User: The target is a WGR domain-containing protein from Eubacteriales.

Target sequence: MEKRILISKILLFRDKIERWRICINYISNADFVLGYGFDKDKKMWKVYENNERGLKYEEYFKSEEEALEKLYKKVKFCYRTIK

Starting minibinder: FRIMIRIVILIIRVARNPKFGISEKKTIRITRFLLKLLRANENSSDVRMFKLQVENVLVDVLEDDDDDDDDNEAKDAAYRLFRRILRNV

Backbone model:
């Protein structure tokens, strides 16, 4: 799936997942963020989740497309758990 | 470690319940991955990180293959139960 199409699909959830923010190609330390970005130290694309109290999950991918596909899955899952 | 086991048992019971419409194939994958995750965390006391790892298993299995069934109320109920288990246990 093309990167622009994936980003567009992800951003349709921006106002639907309560307090969660979606960060596109940006690494944020804020709470309640679902995001992805390039990690310069690992030279890989990171997908991450920052929940309450700073607990963080991260996973690394070789390509931006893989990271975007994972972020899309995480955003869909988040939406379905709060409906 | 006992809390981790309880979380896994509760998740698997929901996934196996036919009323939620989760396929047998996906239920087997969830079970395999969660048991592997328990074994990997045998000596860990970090329940909060374990819960994130369990959630990641669910994300990978349940959203794999781009499930094209978006409007299944039974499936939505299962997702809400998964969240409650991960939040309350």

Expert: All effects on binding are estimated from computed structures, and none has been tested experimentally.

User: How does E55R+L58R in the binder fare?

Expert: It comes out far behind the starting design in the prediction. Both original residues, on binder helix 3, rest against target F77. The variant has no reliable pose, but a charged arginine plausibly suits that aromatic ring less than leucine does.

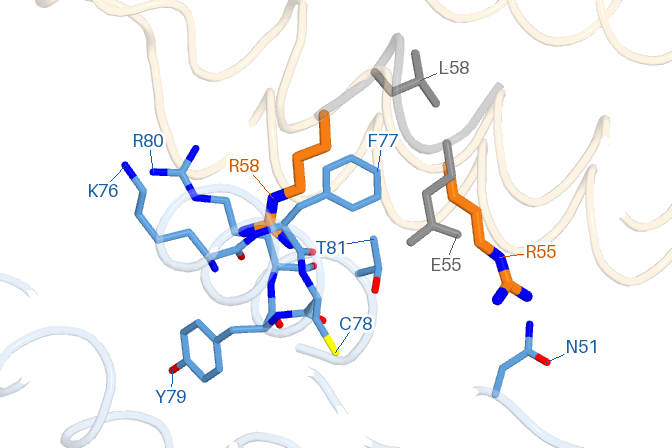
E55R+L58R is overlaid on the earlier pose near target F77, with old side chains gray, new ones orange and target residues blue. The close-ups each come from a single predicted structure, whose polar contacts are dashed; the text goes by what most predictions agree on, which may be fewer bonds.

User: What about D60E+E63W?

Expert: The calculation strongly disfavors it. Binder D60 forms a salt bridge with target K70, and binder E63 with target K76 and R80. Tryptophan cannot supply such pairing, which may matter, though the new contacts are uncertain.

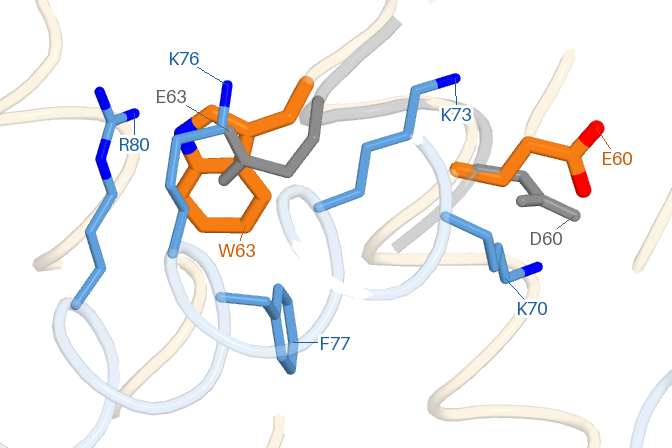
D60E+E63W is laid onto the earlier pose beside target K70, K76 and R80.

User: And L62V+D76E?

Expert: This variant is expected to reduce affinity. Binder L62 grazes target F77, while valine makes no lasting contact. On helix 4, binder D76 pairs with target K83, which glutamate only brushes, suggesting that geometry matters as well as charge.

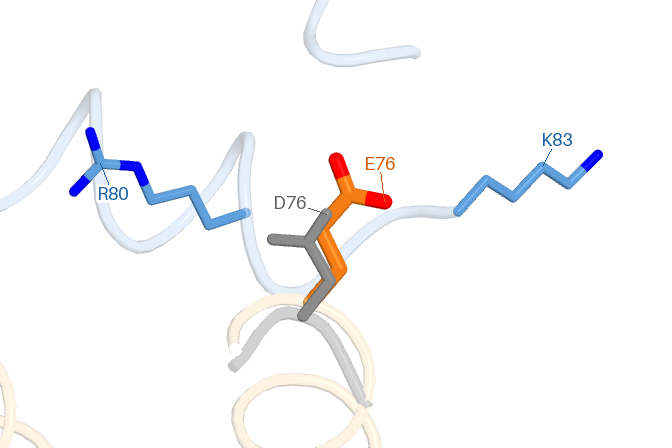
D76E is shown with target R80 and K83.

User: What does L52T+E63Q+Y79W do?

Expert: It falls far behind in the prediction. Binder L52 lies against target L55 and Y57, and binder Y79 against target F77, R80 and T81. The variant reshapes both side chains and neutralizes binder E63. No dependable pose emerges, and the effects cannot be separated.

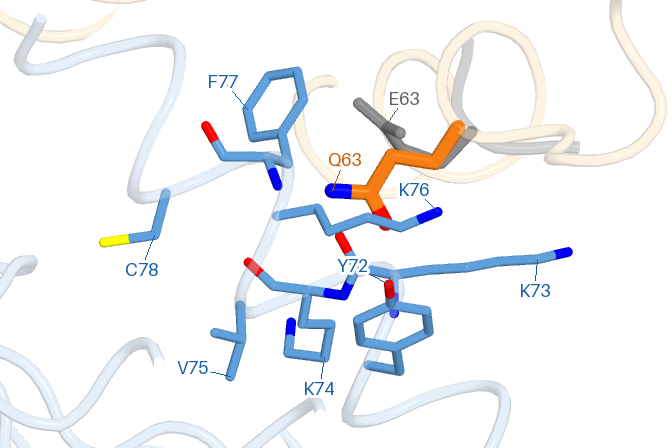
E63Q is overlaid on the earlier pose near target K73, K76 and F77.

User: How about E55D+E63K+Y79L?

Expert: It is disfavored by the calculation. The binder docks differently: its D55 pairs with target R14, its K63 skims target R14 and D15, and its L79 has no stable partner. Placing lysine near target K76 and R80 while removing the tyrosine ring may undermine the original site.

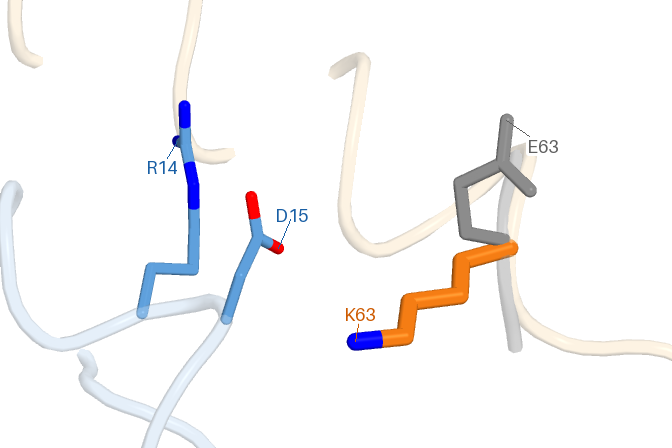
E63K appears near target R14 and D15, with the old binder laid onto the new pose.

User: What happens with L52A+L58Y?

Expert: A large reduction in affinity is expected. Alanine removes most of the side chain that covers target L55 and Y57, while tyrosine adds bulk beside target F77. Either could spoil the fit, but the variant cannot be placed reliably.

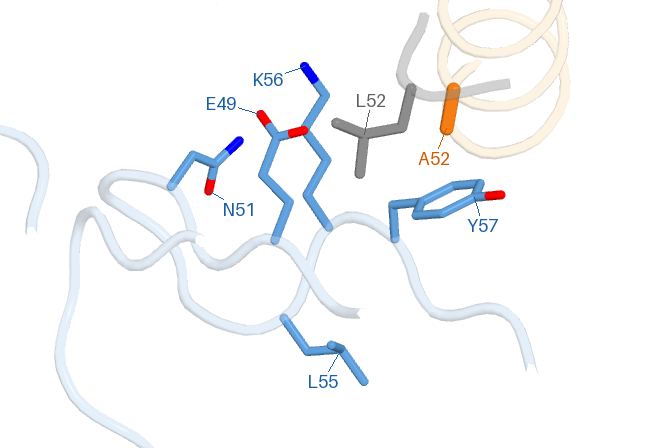
L52A is shown with target L55, K56 and Y57.

User: And L52H+D69Q?

Expert: This pair comes out behind in the prediction. Histidine leans on target K56 instead of L55 and Y57, and binder R48 also leaves target L55, although binder E55 gains a salt bridge to target K56. Binder loop position 69 has no steady contact either way, so lost hydrophobic packing is the likelier cause.

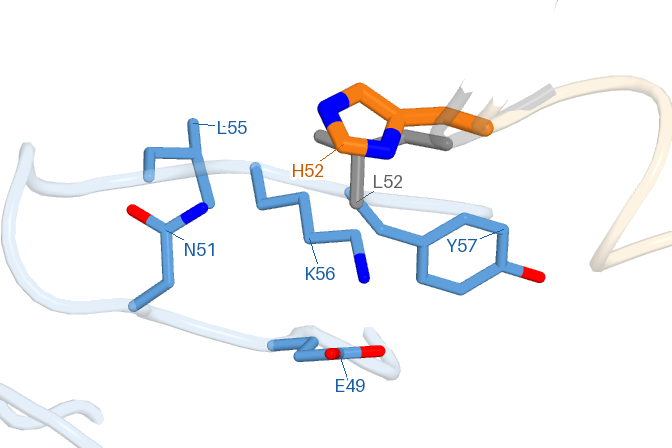
L52H appears beside target L55, K56 and Y57.

User: What does V59I+E63M give?

Expert: Predicted affinity is essentially unchanged, so the starting design remains the running best. Isoleucine keeps valine's contacts with target K73, K74 and F77. Methionine gives up glutamate's salt bridges but lies along target K73, K76 and F77, with a backbone hydrogen bond to K76. Nearby contacts shift too, but packing may compensate for charge here.

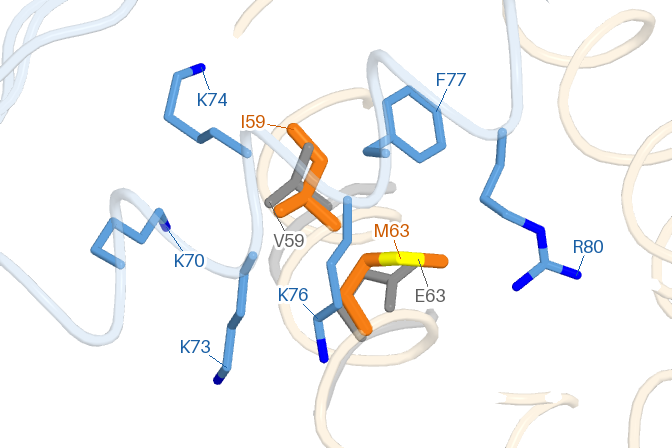
V59I+E63M is shown among target K73, K74, K76 and F77.

User: How does L52W+Y79R do?

Expert: The prediction puts it far behind. With no trustworthy pose, the reasons are tentative: tryptophan may crowd target L55 and Y57, and arginine swaps an aromatic contact for a positive charge beside target R80.

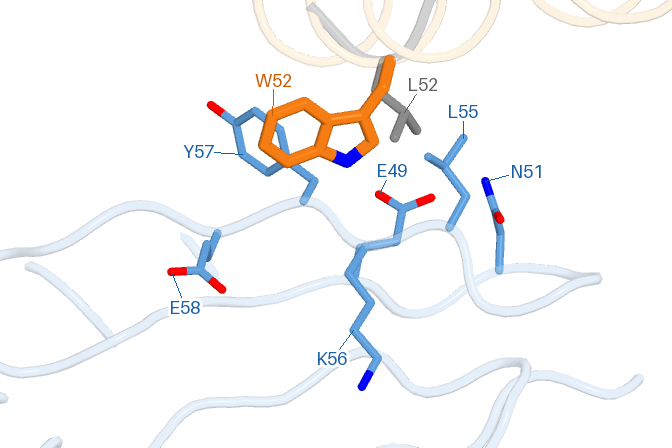
L52W is laid onto the earlier pose near target L55, K56 and Y57.

User: What about L52M+D60N?

Expert: It is expected to reduce affinity. Methionine touches target Y57 but not L55, and asparagine turns the salt bridge with target K70 into a hydrogen bond. Binder R48 also loses target L55, and binder N56 loses target Y57, so even conservative replacements appear to loosen helix 3's grip.

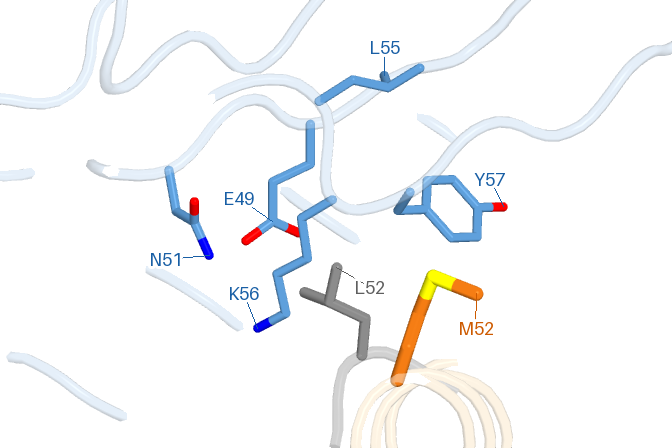
L52M is shown beside target L55, K56 and Y57.

User: And N43G+E55K+N72T?

Expert: It comes out far ahead in the prediction and becomes the running best. Binder E55 sits near the likewise negative target E49, whereas lysine forms a salt bridge there and still touches target F77. Binder R48 now lies near the positive target R53. Neither loop replacement makes a steady contact, so the charge reversal is the likeliest contributor, though it is not isolated. The earlier E55R came with L58R, which may have masked a similar benefit.

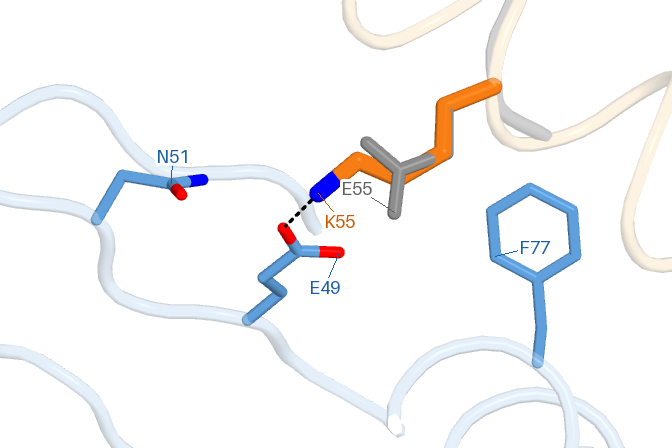
E55K appears with target E49, N51 and F77.

User: From there, what does R48F+K55E do?

Expert: The calculation disfavors it. Phenylalanine removes the like-charge pairing with target R53 and settles against target R53 and L55. However, glutamate again faces target E49, and the lost salt bridge probably outweighs the added packing.

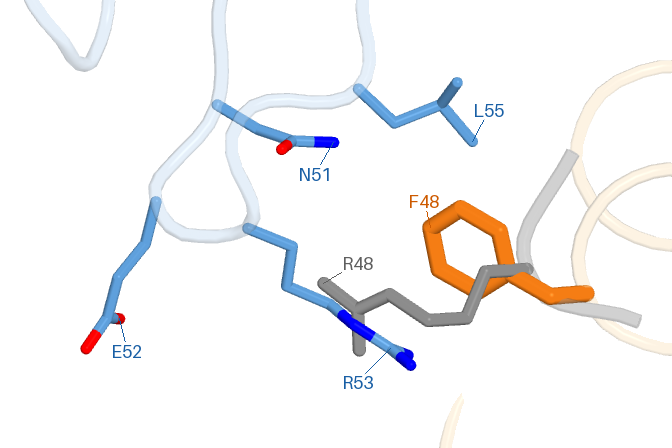
R48F is shown near target E52, R53 and L55.

User: How about L58I+D71E?

Expert: Affinity is expected to drop sharply. In the running best, binder L58 meets target F77, and binder loop residue D71 pairs with target K83. Isoleucine branches closer to the backbone and may fit poorly, but there is no reliable pose to confirm this.

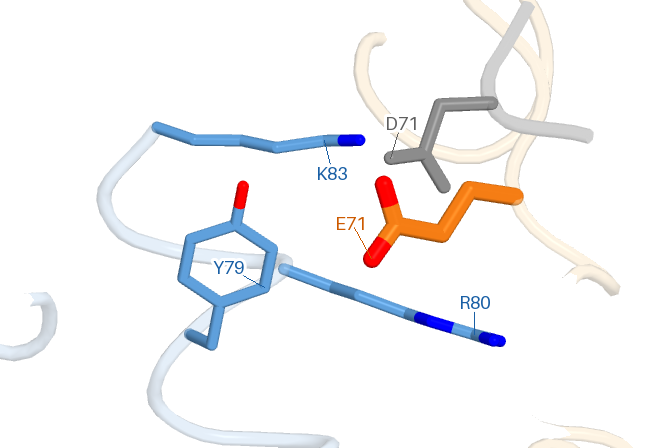
D71E is overlaid on the earlier pose near target R80 and K83.

User: And M49Q+D71E?

Expert: This variant is favored by the calculation, and both replacements carry forward. Glutamine rests on target L55, which methionine only grazes, and binder L52 gains contact with target K56. Binder E71 loses the salt bridge to target K83, apparently a tolerable cost, which points toward L58I as the previous variant's problem.

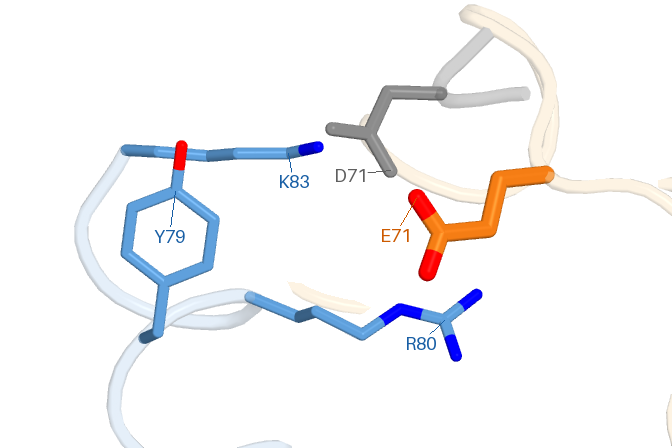
D71E is shown with target Y79, R80 and K83.

User: What does F33A+K75T do?

Expert: It is expected to enhance affinity and becomes the running best. Neither binder position, 33 on helix 2 or 75 in a loop, holds a steady target contact before or after, and binder E63 loses its salt bridge to target K76. The contacts do not explain this gain.

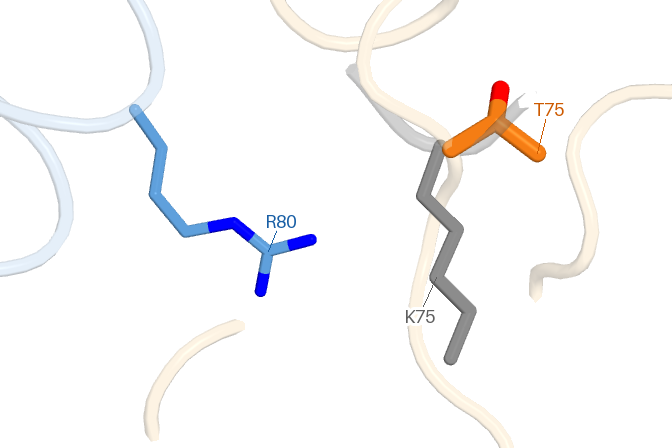
K75T appears with target R80.

User: What about R48L+L52K+E73Q?

Expert: It comes out far behind in the prediction. Leucine loses binder R48's hydrogen bond to the target E52 backbone and its contact with target L55. Lysine engages target K56 but abandons L55 and Y57. Binder Q73 settles against target R80, while binder Y79 loses its hydrogen bond there. Uncovering target L55 and Y57 is a plausible cause.

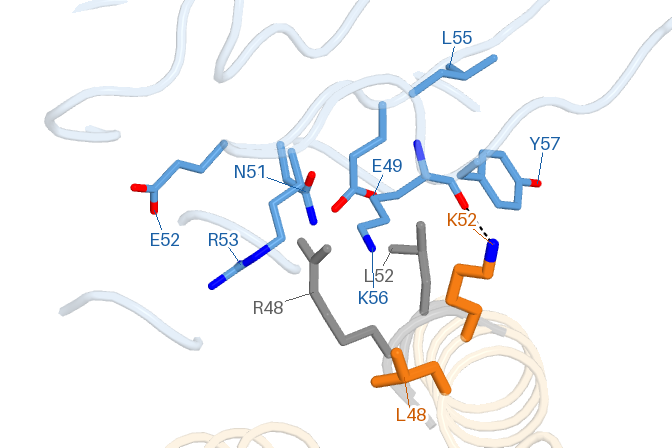
R48L+L52K is shown near target E52, L55, K56 and Y57.

User: Which design is best overall, and what does this target want?

Expert: The best carries F33A+N43G+M49Q+E55K+D71E+N72T+K75T. It is far ahead of the start in the prediction, with a confidently modeled interface.

Final sequence: FRIMIRIVILIIRVARNPKFGISEKKTIRITRALLKLLRANEGSSDVRQFKLQVKNVLVDVLEDDDDDDDETEATDAAYRLFRRILRNV

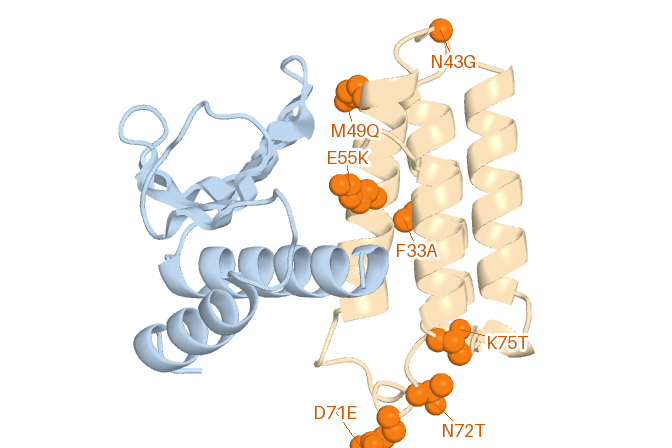
The final complex shows the target in pale blue and the binder in pale orange, with side chains that differ from the start as orange spheres.

The predictions favor covering two hydrophobic patches. Binder L58, V59 and Y79 gather around target F77, while binder L52 covers target L55 and Y57, supported by binder R48, Q49 and the hydrogen-bonding N56.

Around these patches they favor complementary charge: lysine at binder position 55 facing target E49, and aspartates at binder 60 and 76 facing target K70 and K83. Binder position 63 appears to want a long, flexible side chain, with glutamate retained and methionine tolerated alongside V59I.

They argue against an acidic residue facing target E49, positive residues at binder 63 or 79, and replacing binder L52, L58 or Y79. Every variant altering those three falls behind, though always in combination with other replacements.